# Tuning an antibody Fv against acyl carrier protein 1

Acyl carrier protein 1 belongs to a family of small, acidic proteins that carry growing fatty acid chains.

Target sequence: MDNIEQRVKKIVAEQLGVAEADIKNESSFVNDLGADSLDTVELVMALEDEFGMEIPDEEAEKITTVQQAIDYARANVKA

Starting Fv: VH: EVQLVQSGAEVKKPGESLKISCKASGYTKTWKFAGWVRQMPGKGLEWMGIILESLSVTRYSPSFQGQVTISADKSISTAYLQWSSLKASDTAMYYCARLDLRRRFFLYWGQGTLVTVSS VL: DIQMTQSPSSLSASVGDRVTITCQASQDLRRYLNWYQQKPGKAPKLLIYDASSLQTGVPSRFSGSGSGTDFTLTISSLQPEDIATYYCQQGKRPFAMTFGQGTKVEIK

Structure prediction before any mutation:
């Protein structure tokens, strides 16, 4: 029943212009999905919007894979 | 207090190169992004592009991709806008501005650098 | 590429008049819409952020409203010092920002 993974993958697909089916949990935004550093910043901002949260800059810098985005969302979505 | 001080007005001829600067002072660690905005005489504001200074990664407006170079020297908190060959149509006021990424706006603006290109 | 269209392109009003400027986006911005004021010869100044939040030091006669694609800047009682050009700016895509074309406000 945890749909956070599905919501994250949808955001990644939309922001990076890739098919949802091509996204694996271990995918690196830069190395596997073709993102540059600014794409990853914008992706984090889209995650903030989806989950109604603010991600501190130092934490955002650590989110470089799909799994890391999922893990952060699971740990920080409370409302 | 944050201040953005731009280099002085320039009068150039077509074909000449130019590099203008924008030095920031009084900033915090969140001052990672410098943007450039063009305003042609009597016209509106046009976003040209932005740089993440720490990584020297740039994003350009499609209208300016390949027309200018945005760069930065993080060690002196300075961003640059550069042309390899100026055109008369480059005559404009150029503003630097610093993005507040979280609020998604330009809060701090330089005073502007007037660039005049005429033959 | 998010298009921003302001209306009107210019207006002339009397001191004390209520002035309304609109901004329409080609995509849903949620609340990521900002308003700037630019007086002649000066750099732009932030007035309103997040569609309706008043920046520090901005007079309370300025207000913003709207969400999604339709946004409004209102000056409740125009003052002589409000002569300026006003720009909306979308912040939804912070690395592909766009400005509206501007609305020039003059006193009759």
């Amino acid at each position: 029943m945890d749909n956070i993974e599905q919501r994250v993958k949808k955001i990644v697909a939309e922001q990076l212009g890739v098919a949802e089916a091509d996204i694996k949990n271990e995918s690196s935004f830069v190395n596997d999905l073709g993102a540059d550093s600014l794409d990853t910043v914008e992706l984090v901002m889209a995650l903030e919007d989806e989950f109604g949260m603010e991600i501190p800059d130092e934490e955002a810098e650590k989110i470089t894979t799909v799994q890391q985005a999922i893990d952060y969302a699971r740990a920080n979505v409370k409302a | 207090e944050v201040q953005l001080v731009q280099s002085g007005a320039e009068v150039k001829k077509p074909g000449e190169s130019l590099k203008i600067s924008c030095k920031a002072s009084g900033y915090t660690k969140t001052w990672k992004f410098a943007g450039w905005v063009r305003q042609m005489p009597g016209k509106g504001l046009e976003w040209m592009g932005i740089i993440l200074e720490s990584l020297s990664v740039t994003r350009y407006s499609p209208s300016f991709q390949g027309q200018v170079t945005i760069s930065a020297d993080k060690s002196i908190s300075t961003a640059y806008l550069q042309w390899s060959s100026l055109k008369a149509s480059d005559t404009a006021m150029y503003y630097c501005a610093r993005l507040d990424l979280r609020r998604r706006f330009f809060l701090y603006w330089g005073q502007g650098t007037l660039v005049t290109v005429s033959s | 590429d998010i298009q921003m269209t302001q209306s009107p392109s210019s207006l002339s009003a009397s001191v004390g008049d209520r002035v309304t400027i609109t901004c329409q986006a080609s995509q849903d911005l949620r609340r990521y819409l900002n308003w700037y004021q630019q007086k002649p010869g000066k750099a732009p100044k932030l007035l309103i952020y997040d569609a309706s939040s008043l920046q520090t030091g901005v007079p309370s006669r300025f207000s913003g409203s709207g969400s999604g694609t339709d946004f409004t800047l209102t000056i409740s009682s125009l003052q002589p010092e409000d002569i300026a050009t006003y720009y909306c700016q979308q912040g939804k895509r912070p690395f592909a920002m766009t400005f509206g074309q501007g609305t020039k406000v003059e006193i009759k």

The site is largely helical, with hydrophobic L38, V41 and M45 bordered by S37 and acidic D36, D39, E42, E48, D49 and D57. Antibody residues are marked HC (heavy chain) or LC (light chain) and numbered sequentially along each chain; unmarked residues are the target's.

Each mutant is built from, and compared with, the current lead, the best design so far. All structures and outcomes are predictions, untested by experiment.

## Mutant 1

HC L52N, HC F106L and LC Y32H strengthen the modelled interaction. LC H32, a polar ring like tyrosine, preserves the packing and hydrogen bond with D49. HC N52 and HC F33 lose hold of L38, while LC F95 gains a backbone hydrogen bond to E42. HC position 106 has no lasting contact either way. These contacts do not clearly explain the gain, but this mutant becomes the current lead.

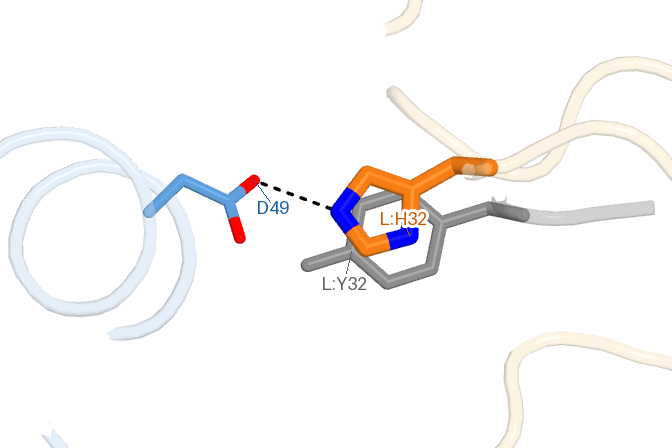
LC Y32H beside D49, with the old side chain gray, the new one orange and target residues blue. Here and below, any dashes link polar atoms that lie close in one sampled model; some don't hold up in repeat predictions, and the text doesn't count them.

## Mutant 2

With HC V57Y, HC R104K and LC F95Y, the modelled interaction gets much weaker. In the lead, HC V57 rests against L38, HC R104 touches M45 and pairs with D49, and LC F95 covers L38, V41 and E42. The mutant cannot be placed reliably, so the cause remains open.

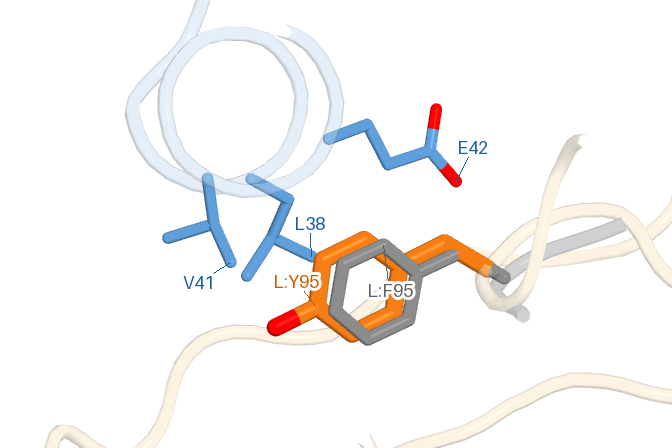
LC F95Y with L38, V41 and E42.

## Mutant 3

LC R30P, LC P94I and LC F95R greatly weaken the modelled interaction. LC R95 forms salt bridges with D39 and E42 but abandons L38 and V41, although LC I94 now reaches V41. Proline removes the contacts of LC R30 with D49 and E50. The new charge pairs may not repay these losses.

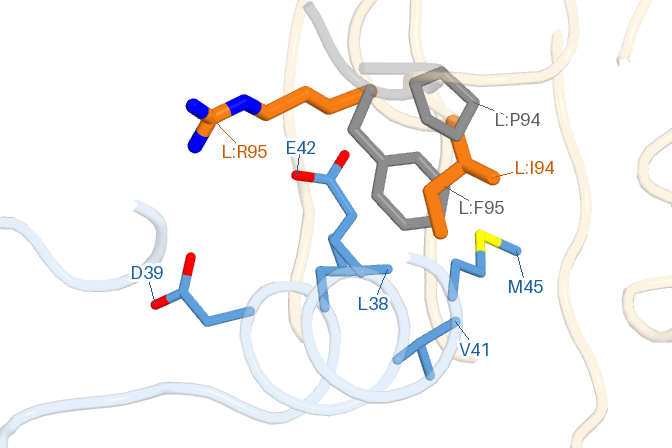
LC F95R and LC P94I with L38, D39, V41, E42 and M45.

## Mutant 4

HC L55D, LC K92Y and LC F95L give a stronger modelled interaction. Where leucine only grazed S37, HC D55 hydrogen-bonds to it, and HC N52 joins in; polar partners plausibly suit this hydroxyl. LC L95 keeps L38 and E42 but releases V41, LC Y92 brushes D49, and HC F33 regains L38. All three substitutions carry forward.

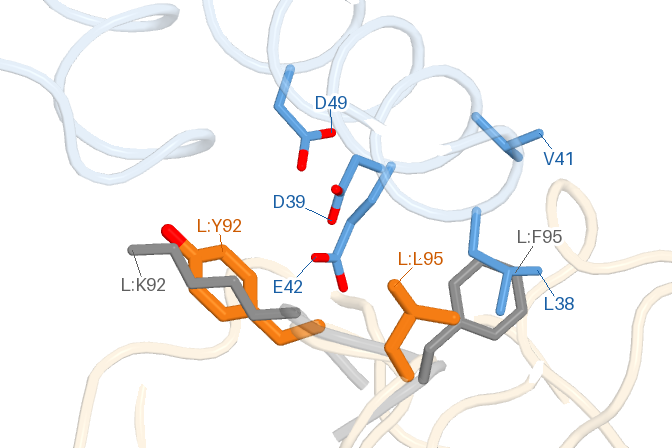
LC F95L and LC K92Y with L38, V41, E42 and D49.

## Mutant 5

Combining HC I50F, HC R59I and LC P94R leaves the modelled interaction far weaker. No dependable pose emerges. Isoleucine cannot reproduce the salt bridges of HC R59 with D36 and D39, though added bulk near L38 (HC F50) or near E42 and M45 (LC R94) could also interfere.

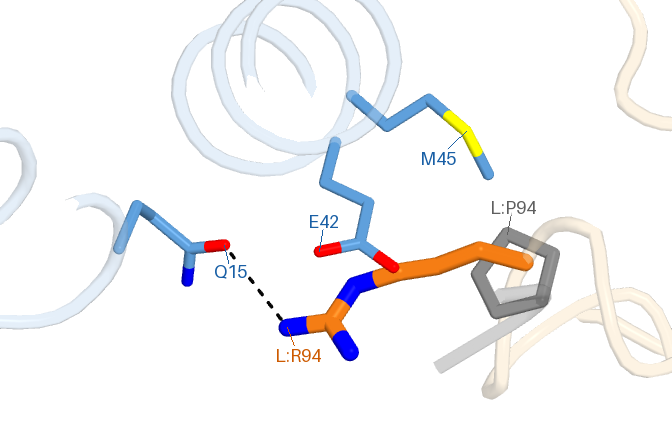
LC P94R with Q15, E42 and M45.

## Mutant 6

After HC I50N, HC N52S, HC D55E and HC R104Y, the modelled interaction weakens sharply. The substitutions alter the reach of the S37 partners, put a polar group near L38 and remove the charge paired with D49. Any of these might matter, but the pose is too uncertain to tell.

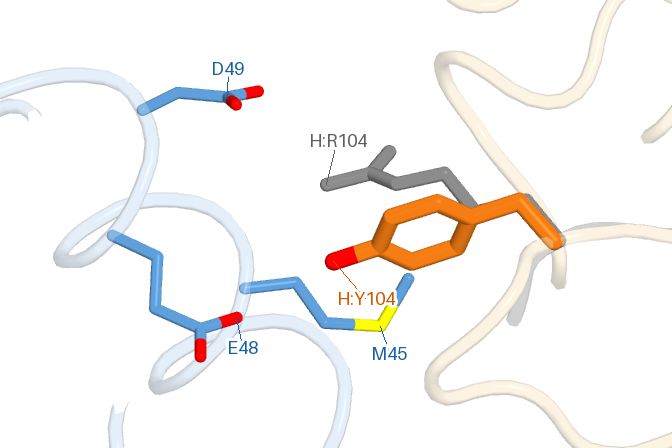
HC R104Y laid onto the lead's pose, with M45, E48 and D49.

## Mutant 7

HC R59Y, HC R102D and LC R93H make the modelled interaction much weaker. HC R102 paired with E48 and D57 and hydrogen-bonded to the I55 backbone. Aspartate reaches the D57 backbone but brings like charges together. HC Y59 forfeits the salt bridges to D36 and D39, while LC position 93 stays peripheral. Lost charge complementarity is a likely cause.

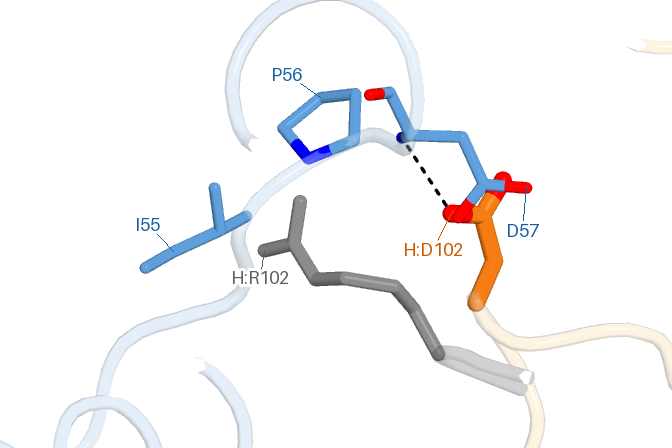
HC R102D with I55, P56 and D57, the old binder laid onto the new pose.

## Mutant 8

HC F33L, HC R59V and HC R104V weaken the modelled interaction considerably. HC V59 still meets L38 but cannot pair with D36 or D39, HC V104 loses M45 and D49, and HC L33 only skims L38 and V41. Arginine offers a long nonpolar stem as well as a charged tip, which valine apparently cannot replace.

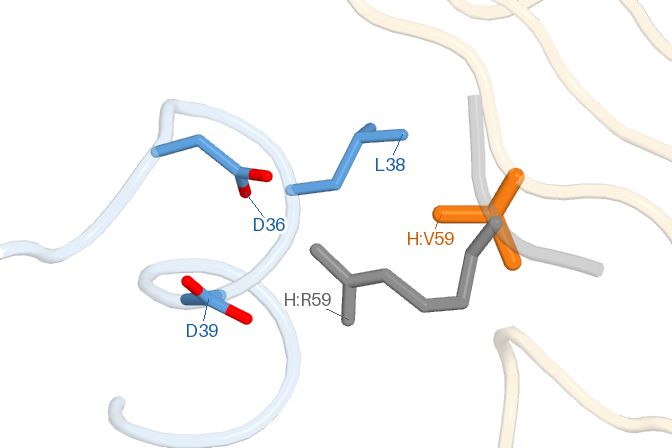
HC R59V with D36, L38 and D39.

## Mutant 9

With HC D100N, HC R102A and LC R31K, the modelled interaction gets weaker. HC N100 removes a negative charge near D57, but HC A102 gives up V41 packing, the I55 hydrogen bond and salt bridges to E48 and D57. LC K31 merely grazes E54. Losing the arginine seems to outweigh any relief from repulsion.

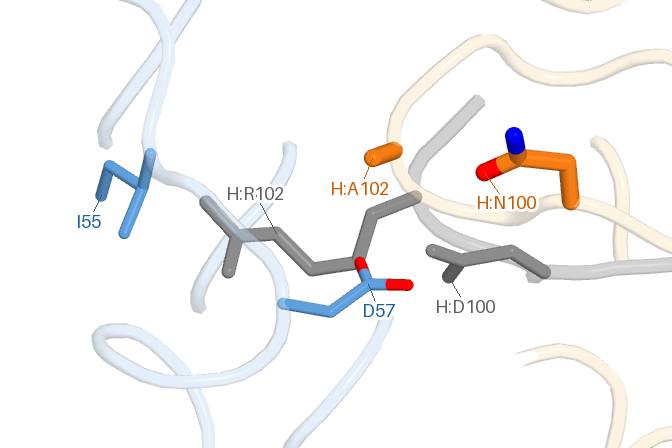
HC R102A and HC D100N with I55 and D57, the old binder laid onto the new pose.

## Mutant 10

HC V57S, HC L101F and LC L95F yield a far weaker modelled interaction. HC F101 extends from V41 to M45 and D57, and LC F95 adds V41 but loses the backbone hydrogen bond to E42. HC S57 trades D36 packing for a hydrogen bond to S37, and HC R102 leaves V41. The contacts do not readily explain so large a drop.

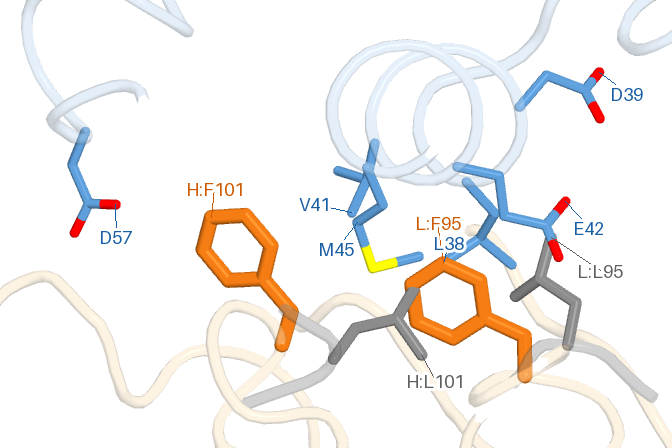
LC L95F and HC L101F with L38, V41, E42, M45 and D57.

## Mutant 11

Under HC R59K, HC L101F and LC L95D, the modelled interaction weakens greatly. LC D95 replaces packing against L38 and E42 with a negative charge beside E42, probably a repulsive arrangement. HC K59 pairs with D39 but not D36, while HC F101 spreads across V41, V44, D57 and A60.

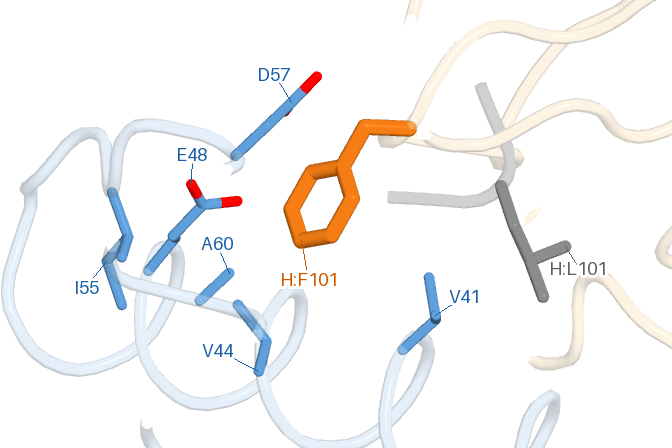
HC L101F with V41, V44, D57 and A60, the old binder laid onto the new pose.

## Mutant 12

HC N52K, HC R59K, HC L101F and LC L95Y leave the modelled interaction about unchanged, so the lead stays. LC Y95 covers L38, V41 and E42, and HC K52 lies against S37 and L38 without the earlier hydrogen bond. LC R30 pairs with D49 and E50 as HC R104 releases D49. Mutant 11 shares HC K59 and HC F101, so the difference between them points to LC position 95, HC position 52 or both.

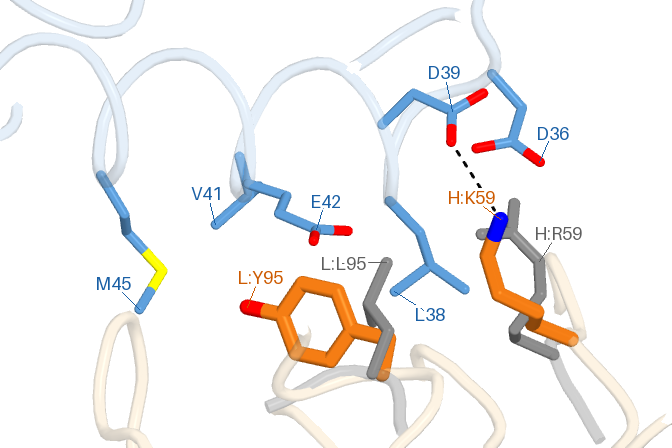
LC L95Y and HC R59K with D36, L38, D39, V41 and E42.

## Mutant 13

With HC T30L, LC R93K, LC P94A and LC A96Q, the modelled interaction gets stronger. HC L30 brushes D57, LC K93 stays marginal at Q15 and E42, LC A94 touches E42 and M45 more lightly than proline, and LC Q96 makes no stable contact. Nothing here accounts for the gain. All four substitutions enter the current lead.

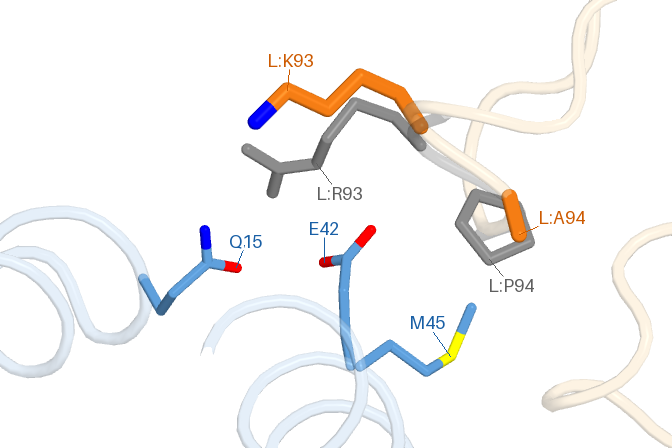
LC P94A and LC R93K with Q15, E42 and M45.

## Mutant 14

HC S56G, HC R102G and LC A94P sharply weaken the modelled interaction. HC G102 offers only a backbone hydrogen bond to D57, where arginine engaged V41, M45, E48, I55 and D57. LC P94 settles against M45, and HC position 56 remains out of contact. The missing arginine is the likeliest cause, though glycines may also loosen the loops.

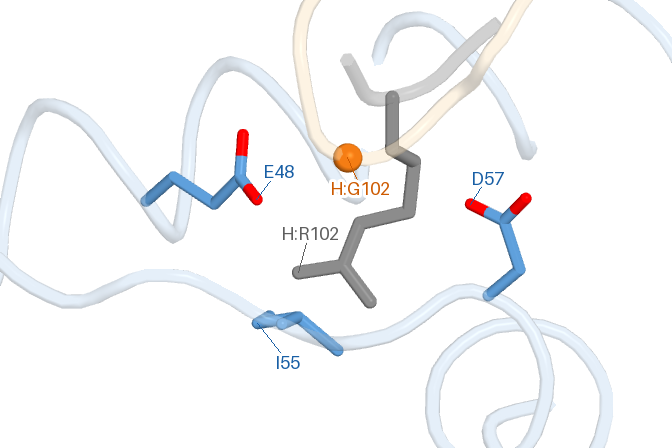
HC R102G with E48, I55 and D57, the old binder laid onto the new pose.

## Mutant 15

HC D55L, HC V57I and LC A94E produce a much weaker modelled interaction. With no trustworthy pose, only chemistry offers clues: HC L55 has no side-chain partner for the S37 hydroxyl, HC I57 adds bulk near D36 and L38, and LC E94 may repel E42.

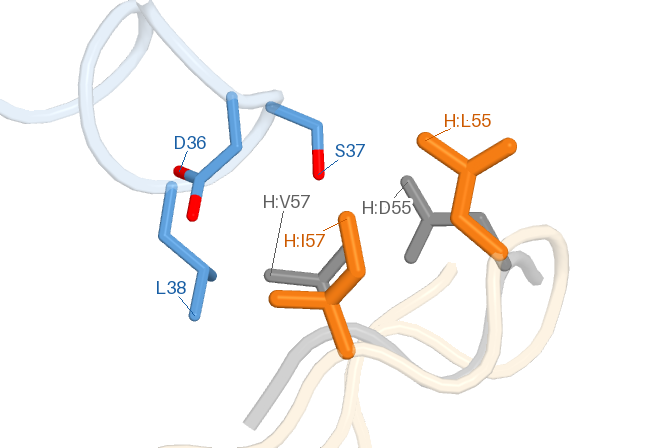
HC V57I and HC D55L with D36, S37 and L38.

## Mutant 16

After HC F33I, HC R104Y, LC R30K and LC L95F, the modelled interaction is far weaker. HC I33, HC Y104 and LC F95 all gain V41. However, HC Y104 lacks the D49 salt bridge, LC K30 scarcely reaches D49, and HC R102 loses V41, M45 and E48. Extra hydrophobic contact seems a poor exchange for these polar links.

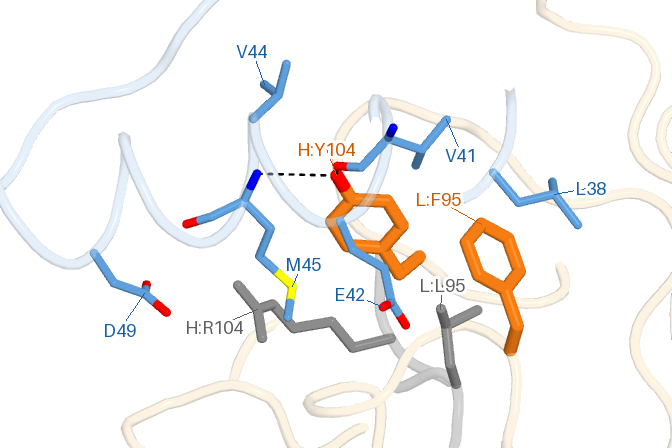
HC R104Y and LC L95F with L38, V41, E42, M45 and D49.

## Mutant 17

HC F33L, LC A94P and LC L95F weaken the modelled interaction. The restored LC P94 and LC F95 press against M45 and V41 respectively, but HC L33 hardly meets L38. HC R102 loses V41, M45 and its D57 salt bridge, suggesting that substitutions elsewhere can unsettle it.

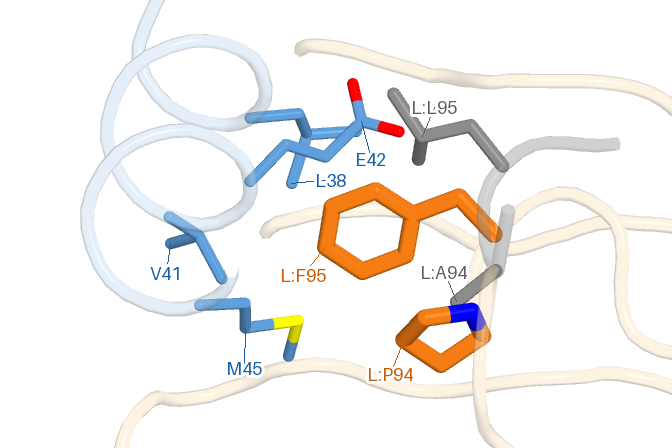
LC L95F and LC A94P with L38, V41, E42 and M45.

## Mutant 18

With HC I50V, HC D55N, HC V57T and HC R102I, the modelled interaction gets much weaker. HC N55 preserves the hydrogen bond to S37, HC T57 adds its own, and HC V50 still grazes L38. HC I102 exchanges the arginine's whole network for a faint touch on E54, which probably drives the decline.

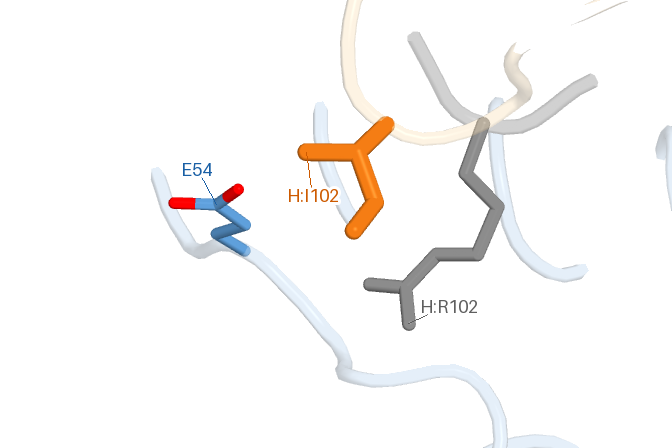
HC R102I with E54, the old binder laid onto the new pose.

## The resulting design

Mutant 13 is the best overall, with a confidently predicted interface and a far stronger modelled interaction than the start. It carries HC T30L, HC L52N, HC L55D, HC F106L, LC Y32H, LC K92Y, LC R93K, LC P94A, LC F95L and LC A96Q.

Final Fv: VH: EVQLVQSGAEVKKPGESLKISCKASGYTKLWKFAGWVRQMPGKGLEWMGIINESDSVTRYSPSFQGQVTISADKSISTAYLQWSSLKASDTAMYYCARLDLRRRFLLYWGQGTLVTVSS VL: DIQMTQSPSSLSASVGDRVTITCQASQDLRRHLNWYQQKPGKAPKLLIYDASSLQTGVPSRFSGSGSGTDFTLTISSLQPEDIATYYCQQGYKALQMTFGQGTKVEIK

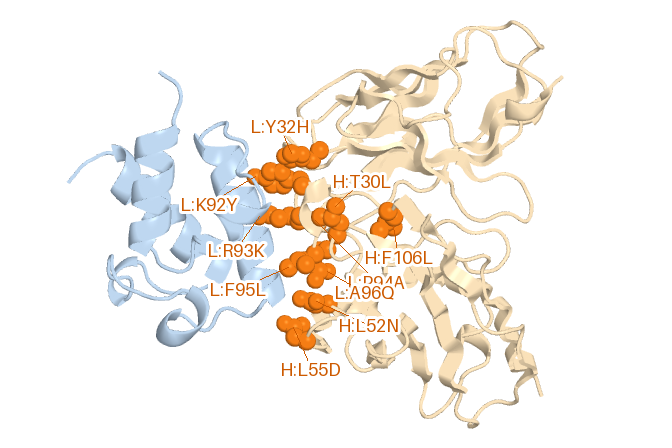
The final complex, target pale blue and binder pale orange, with side chains that differ from the start as orange spheres.

## What the target favors

Because substitutions come in groups, individual preferences are inferred. The predictions favor arginines facing the acidic border: HC R59 at D36 and D39, HC R102 at E48 and D57, and HC R104 and LC R30 at D49. They also favor hydrogen-bonding side chains, with HC N52 and HC D55 at S37 and LC H32 at D49. Over L38 and V41, they favor nonpolar HC F33, HC V57, HC L101 and LC L95; larger rings at the last two positions bring no evident benefit.

The predictions argue against removing those arginines, especially HC R102, although lysine at HC position 59 is tolerated in one combination. They also disfavor acidic side chains at HC position 102 or LC positions 94 and 95, where they would face the target's own negative charges.